The binder covered a mostly helical patch on the citrate lyase acyl carrier protein from Streptomyces, where a tryptophan and an isoleucine lay beside a run of arginines. Every structure and binding effect described here was predicted by computation, not measured.

Target sequence: MTDSTTAHAVTVGTRQSGDVLVVLRPHPRLVLRVHSPVADLVGDRLRTLGLEALRAAGITAAGVEIHDNAASEWIVRARLRTAVRRWHAATAGEAQATTAPAREEKP

Starting minibinder, 73 residues: VNKEIIEKLGREAIKEVKEEAKKNGLSDDKIEKLARAIGKKMDIFKENDDFDEEEVEEALKSLVPYLLKKYLN

Modelled complex:
């Protein structure tokens, strides 16, 4: 049986050239890892972009992995924006589902 | 994502950025260069099928400030 924490993981983007793969997972603290074939050049900047996106979204506890493959910074920001939106949507959807009955379940 | 949706979202972004650029006093020449830059970047969404409509919308929220900042300085 797989780890249940992966049921709440958010994955956005791809490993293709010019793209970035972003993974957000539940974690007790804010932990961020950056992977890039050019990490010596861009690793600190990618880390800064990831932290900025999470802080702007009010996320103080999550595991973040950024797998860069030469993405432009605006692409990195774009994938991070989608990742944090989907992270919040998953959390809000769970809370809303537990507090109010939705429509009848379909057979 | 559908090419027609990408093109629609790109035109909307260009319209909004032109209005903002005019408010900030950019010349017509710079405004047209900015609009062309946005249009060129939209090709990324045509080349990468992973972006759905929501993702293109979110990406444009990142792209527009990025490009506008370059032209305001």

The binder's second and third helices surrounded target Trp74, while acidic residues on the third helix and the preceding loop faced target Arg79, Arg81, Arg85 and Arg86. Each design was built on the baseline, the best sequence so far, and compared with it. All swaps were in the binder.

The first design combined Phe51Tyr + Asp52Lys + Glu58Asp + Tyr66Arg. Phe51 had rested against target Arg79 and Tyr66 against Trp74, while Asp52 formed a salt bridge with Arg86 and Glu58 with Arg81 and Arg85. The set was predicted to diminish binding sharply, and no reliable complex emerged. Lysine facing an arginine may have been repelled, though no swap could be blamed individually.

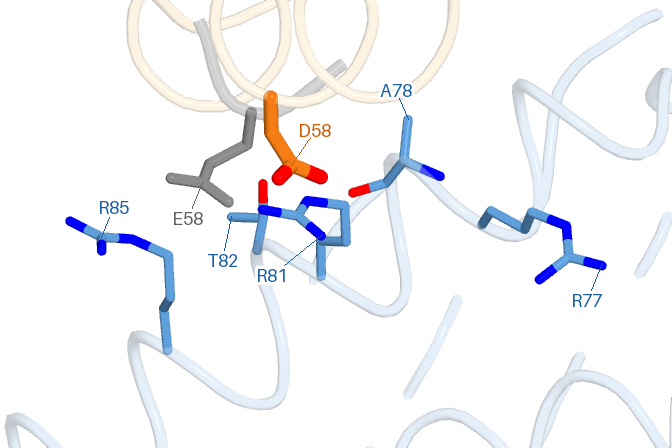
Glu58Asp overlaid on the baseline pose near target Arg81 and Arg85, with the old side chain gray, the new one orange and target residues blue. Dashes in these pictures mark polar contacts in a single prediction; the text follows the consensus of the predictions, so the two can differ.

Ile44Val + Phe45Leu + Leu63Ile altered residues that all touched target Trp74, with Ile44 also reaching Ile75. The modelled interface deteriorated greatly. The replacements kept those partners, but binder Glu55 lost its salt bridge to Arg86 and Glu58 its backbone hydrogen bond to Arg81. Reshaping the hydrophobic cluster may have shifted the third helix.

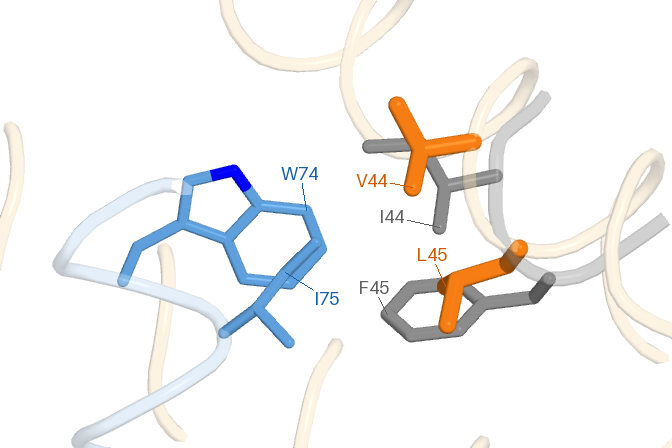
Ile44Val + Phe45Leu beside target Trp74 and Ile75.

In Lys41Gly + Phe51Met + Glu58Lys, the outgoing residues had contacted target Trp74, Arg79 and the Arg81/Arg85 pair, respectively. The calculation strongly disfavored this design and could not place it convincingly. Reversing a charge beside arginines was a plausible cause, as was putting flexible glycine in a helix.

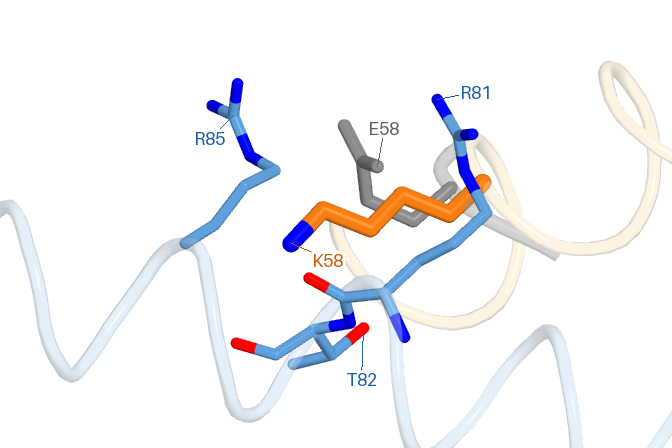
Glu58Lys superimposed on the baseline pose, with target Arg81, Thr82 and Arg85.

Asp52Trp + Glu58Ile + Tyr66Trp replaced the acids paired with target Arg86, Arg81 and Arg85, along with a ring touching Trp74. This was a far poorer predicted binder, without a dependable pose. Neither tryptophan nor isoleucine can form a salt bridge, which probably left the arginines short of partners.

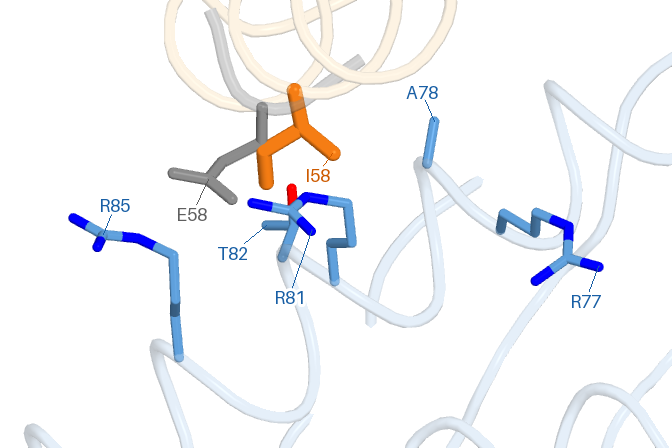
Glu58Ile set onto the baseline pose near target Arg81 and Arg85.

Next came Glu54Asp + Ala59Leu + Ser62Trp on the third helix. Glu54 had paired with target Arg85 and Arg86, Ala59 had grazed Trp74 and Ala78, and Ser62 had lain against Arg77 and Ala78. The combination was computed to be highly unfavorable, with the binder's position left uncertain. Enlarging neighboring small residues together may have overfilled the space.

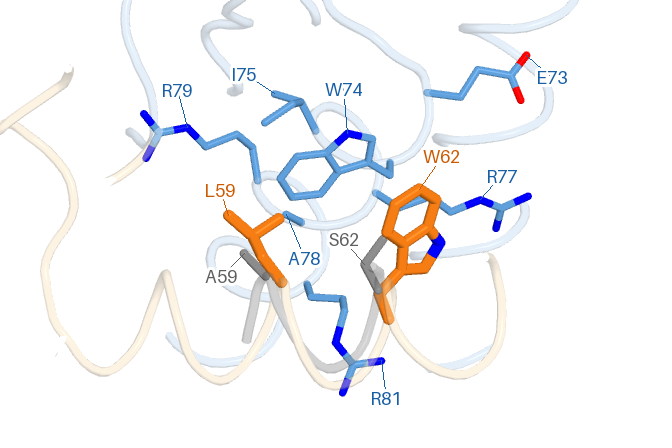
Ser62Trp + Ala59Leu overlaid on the baseline pose around target Trp74, Arg77 and Ala78.

Phe51His + Ala59Val + Lys61Leu changed the ring against target Arg79, the alanine near Trp74, and a lysine close to the like charges of Arg81 and Arg85. Predicted binding fell steeply, and no credible arrangement was found. Any relief of repulsion was perhaps outweighed by the more polar ring or by branched valine in a tight spot.

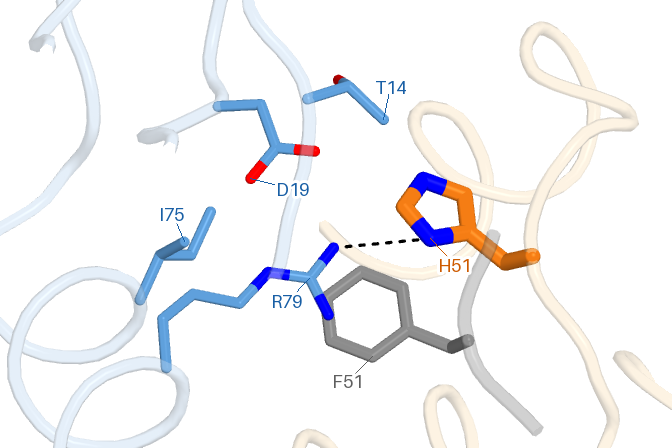
Phe51His with target Thr14, Asp19, Ile75 and Arg79.

With Asp50Glu + Glu54Tyr + Ala59Arg, the swaps fell on a loop acid touching target Thr14 and bridging to Arg79, the partner of Arg85 and Arg86, and the alanine beside Ala78. The design was heavily disfavored by the calculation, which gave no trustworthy complex. Arginine at position 59 would have brought both bulk and positive charge to an already basic surface.

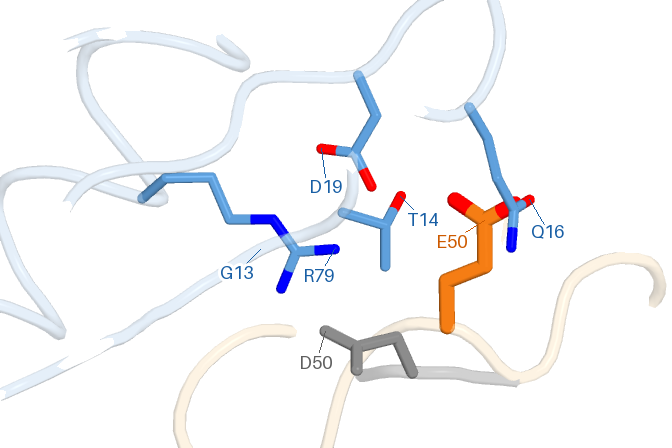
Asp50Glu placed on the baseline pose near target Thr14 and Arg79.

Glu55Leu + Glu58Arg + Leu63Asn + Tyr66Ile involved both parts of the site. Glu55 had bridged to target Arg79 and Arg86 and Glu58 to Arg81 and Arg85, while Leu63 and Tyr66 touched Trp74. A much poorer predicted binder resulted, with no settled pose. Charge pairing and hydrophobic contact had probably suffered together.

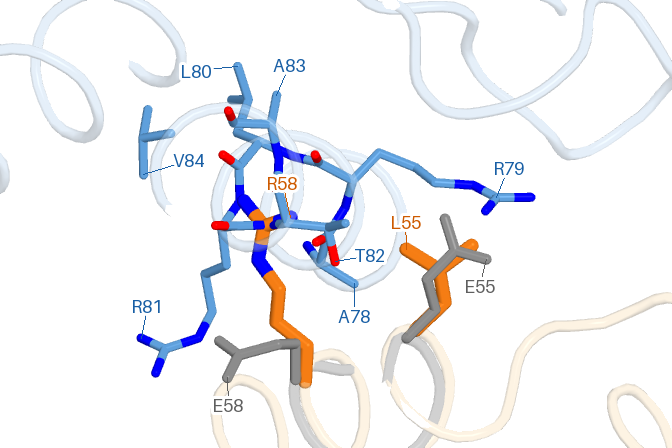
Glu55Leu + Glu58Arg superimposed on the baseline pose near target Arg79, Arg81 and Thr82.

The next design carried Lys18Arg + Phe45Leu + Asp50Ser + Ser62Phe. Lys18 had no lasting target contact, Phe45 touched Trp74, Asp50 met Thr14 and Arg79, and Ser62 met Arg77 and Ala78. The modelled interface improved, and this became the baseline. Phe62 spread across Trp74, Arg77, Ala78 and Arg81, Ser50 hydrogen-bonded to Arg79, and Leu45 stayed on Trp74, although binder Ile44 lost its contacts and Glu58 its backbone hydrogen bond. An aromatic ring suits both tryptophan and the flanks of arginines, making Phe62 an attractive but unproven explanation. Leu45 had also appeared in a disfavored design, so its company evidently mattered.

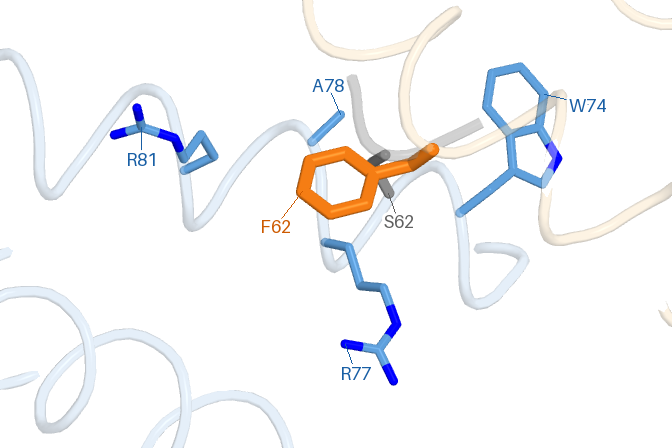
Ser62Phe among target Trp74, Arg77, Ala78 and Arg81.

Ile31Thr + Met42Leu + Glu58Asp changed two second-helix residues lacking steady target contacts, plus the acid paired with Arg81 and Arg85. These swaps were predicted to boost binding and were all carried forward. Asp58 kept its salt bridges while lying against Arg81 but no longer Arg85, and binder Ile44 regained Trp74. The contacts did not clearly explain the gain. Aspartate, present in the first design too, was at least tolerated in this setting.

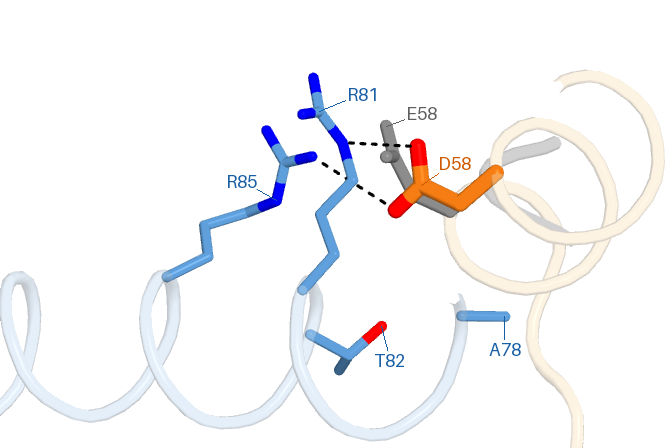
Glu58Asp beside target Arg81, Thr82 and Arg85.

In that baseline, Phe51 touched target Ile75 and Arg79, Glu55 bridged to Arg79 and Arg86, and Tyr66 lay against Glu73 and Trp74. Phe51Lys + Glu55His + Tyr66Arg was computed to be very unfavorable, yielding no reliable placement. Trading rings for positive charges while removing an acid likely clashed with the arginine-rich surface.

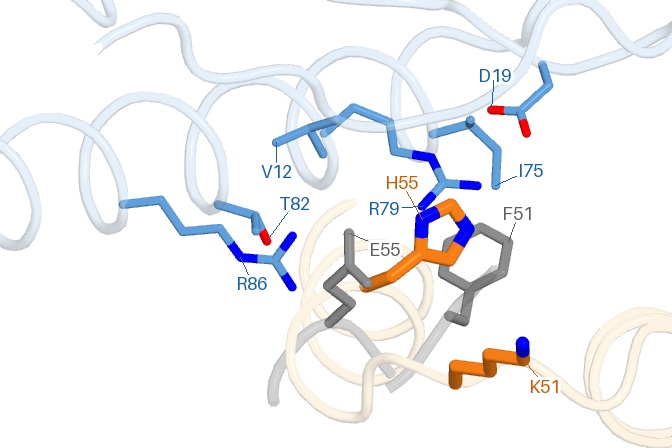
Glu55His + Phe51Lys overlaid on the baseline pose near target Ile75, Arg79 and Arg86.

Glu47Gly, tested alone, removed a second-helix side chain with no persistent target partner. Predicted binding was essentially unchanged, and the swap was not kept. Gly47 only brushed target Gln16, and binder Ile44 slipped off Trp74, suggesting that neither this acid nor that contact contributed much.

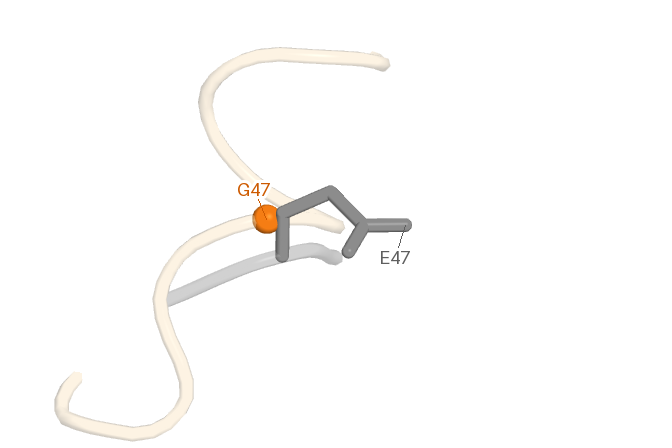
Glu47Gly, with no target residue near enough to be drawn.

Lys41Met + Phe51Ser + Ala59Gly replaced the lysine and alanine that now both touched target Trp74, and the ring against Ile75 and Arg79. The calculation disfavored it by a wide margin and left the pose unresolved. Serine and glycine may have left gaps, with glycine also loosening the helix.

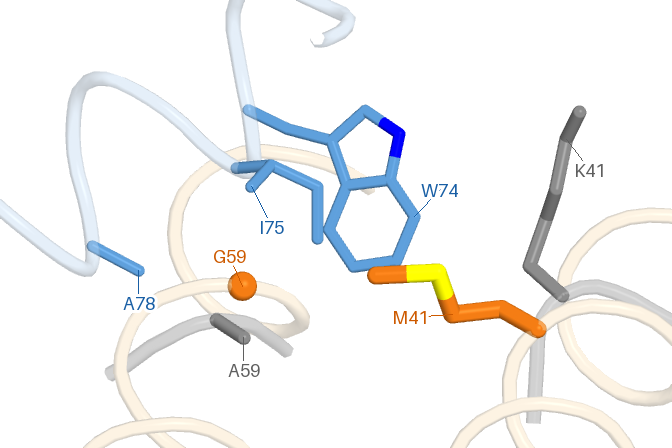
Lys41Met + Ala59Gly set onto the baseline pose by target Trp74, Ile75 and Ala78.

Before Ser50Gly + Glu55Gln + Leu63Asn, Ser50 had hydrogen-bonded to target Arg79, Glu55 had engaged Arg79, Thr82 and Arg86, and Leu63 had touched Trp74. The modelled interface deteriorated severely. Gly50 held Arg79 through a backbone hydrogen bond, but Gln55 retained only Thr82. Asn63 still touched Trp74 and hydrogen-bonded to its backbone, while binder Phe62 lost Trp74 and Ala78. New polar contacts, including binder Glu54 with Arg86, apparently could not repay the lost salt bridges and ring contacts.

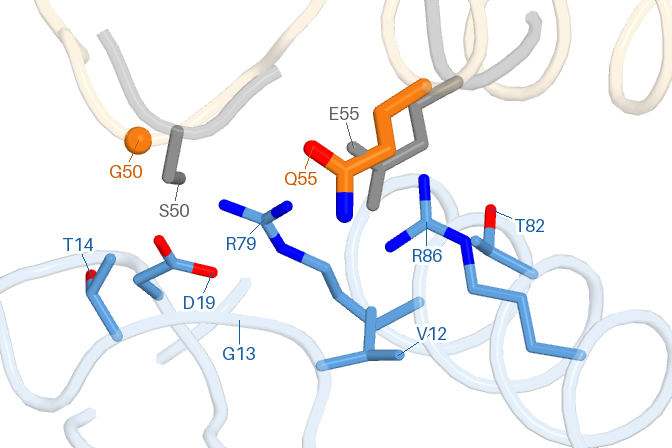
Glu55Gln + Ser50Gly near target Arg79, Thr82 and Arg86.

Ser50Tyr + Glu54Tyr + Tyr66Ile exchanged the serine bonded to target Arg79, the acid now paired with Arg85, and the ring against Glu73 and Trp74. This design was a far poorer predicted binder. Tyr50 reached Thr14 and made a backbone hydrogen bond with Arg79, but Tyr54 found no steady partner and Ile66 kept only Trp74. Reduced coverage at both ends of the target helix may have been responsible.

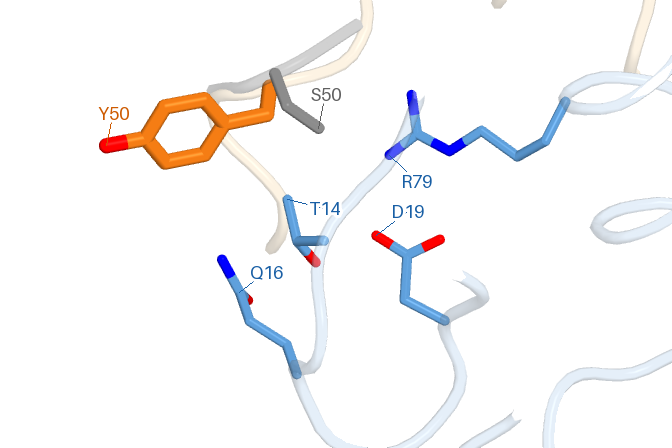
Ser50Tyr with target Thr14, Gln16, Asp19 and Arg79.

Glu54Leu + Glu55Lys + Phe62Glu + Leu63Tyr removed acids facing target Arg85, Arg79 and Arg86, together with hydrophobic residues on Trp74. It was predicted to diminish binding drastically, and no convincing complex formed. Lys55 probably faced repulsion, and glutamate could hardly replace the broad surface of Phe62.

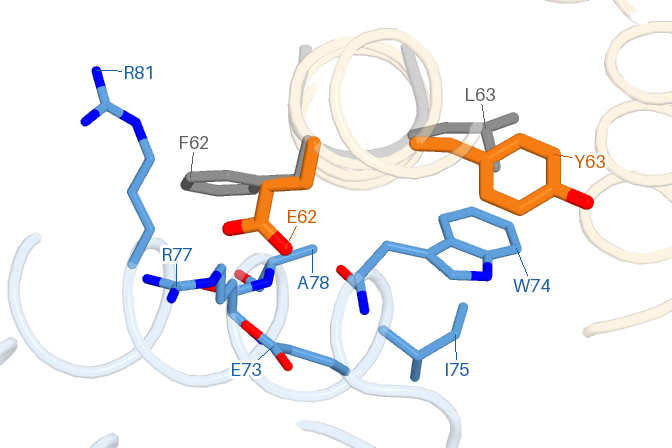
Phe62Glu + Leu63Tyr superimposed on the baseline pose around target Trp74, Arg77 and Arg81.

Glu54Gln by itself neutralized the residue that lay against target Arg85 and formed a salt bridge with it. The swap was favored by the calculation and was adopted. Gln54 remained against Arg85 without the bridge, so the contacts did not account for the gain. With binder Asp58 already pairing with Arg85, another acid may have been dispensable, while glutamine preserved the side chain's length.

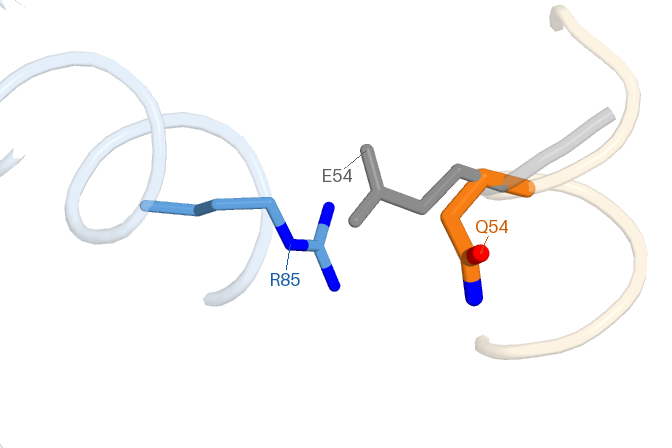
Glu54Gln next to target Arg85.

That design was the best overall, a far better predicted binder than the start, with a confidently modelled interface. It carried Lys18Arg + Ile31Thr + Met42Leu + Phe45Leu + Asp50Ser + Glu54Gln + Glu58Asp + Ser62Phe.

Final sequence: VNKEIIEKLGREAIKEVREEAKKNGLSDDKTEKLARAIGKKLDILKENDSFDEQEVEDALKFLVPYLLKKYLN

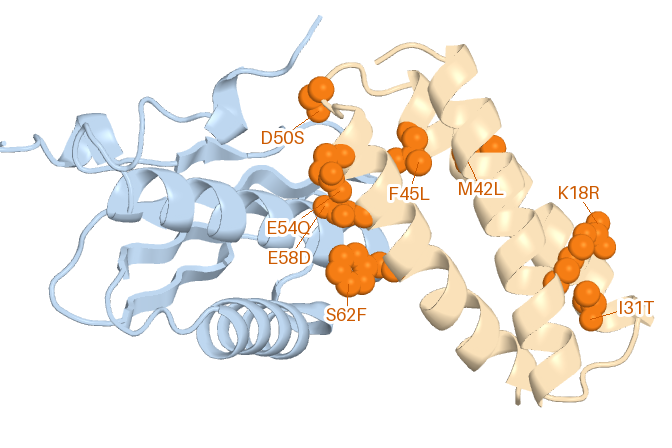
The final complex, with the target pale blue, the binder pale orange and side chains that differ from the start as orange spheres.

Taken together, the predictions favored a largely hydrophobic enclosure for target Trp74, built from binder Lys41, Ile44, Leu45, Ala59, Phe62, Leu63 and Tyr66. Phenylalanine suited position 62, where it also covered Arg77, Ala78 and Arg81, and position 51, against Ile75 and Arg79. Every design that replaced Phe51, Ala59, Leu63 or Tyr66 was disfavored, although each included other swaps.

Along the target's arginines, the predictions favored well-placed acids: binder Asp52 for Arg86, Glu55 for Arg79, and Asp58 for Arg81 and Arg85. Neutral polar residues served at the edges, with Asn48 bonded to target Asp19, Ser50 to Arg79, and Gln54 lying against Arg85. Of the retained swaps, only Glu54Gln was tested alone. The calculations argued against positive or hydrophobic replacements for the acids at 52, 55 and 58, against either enlarging or shrinking Ala59, and against giving up the rings at 51, 62 and 66.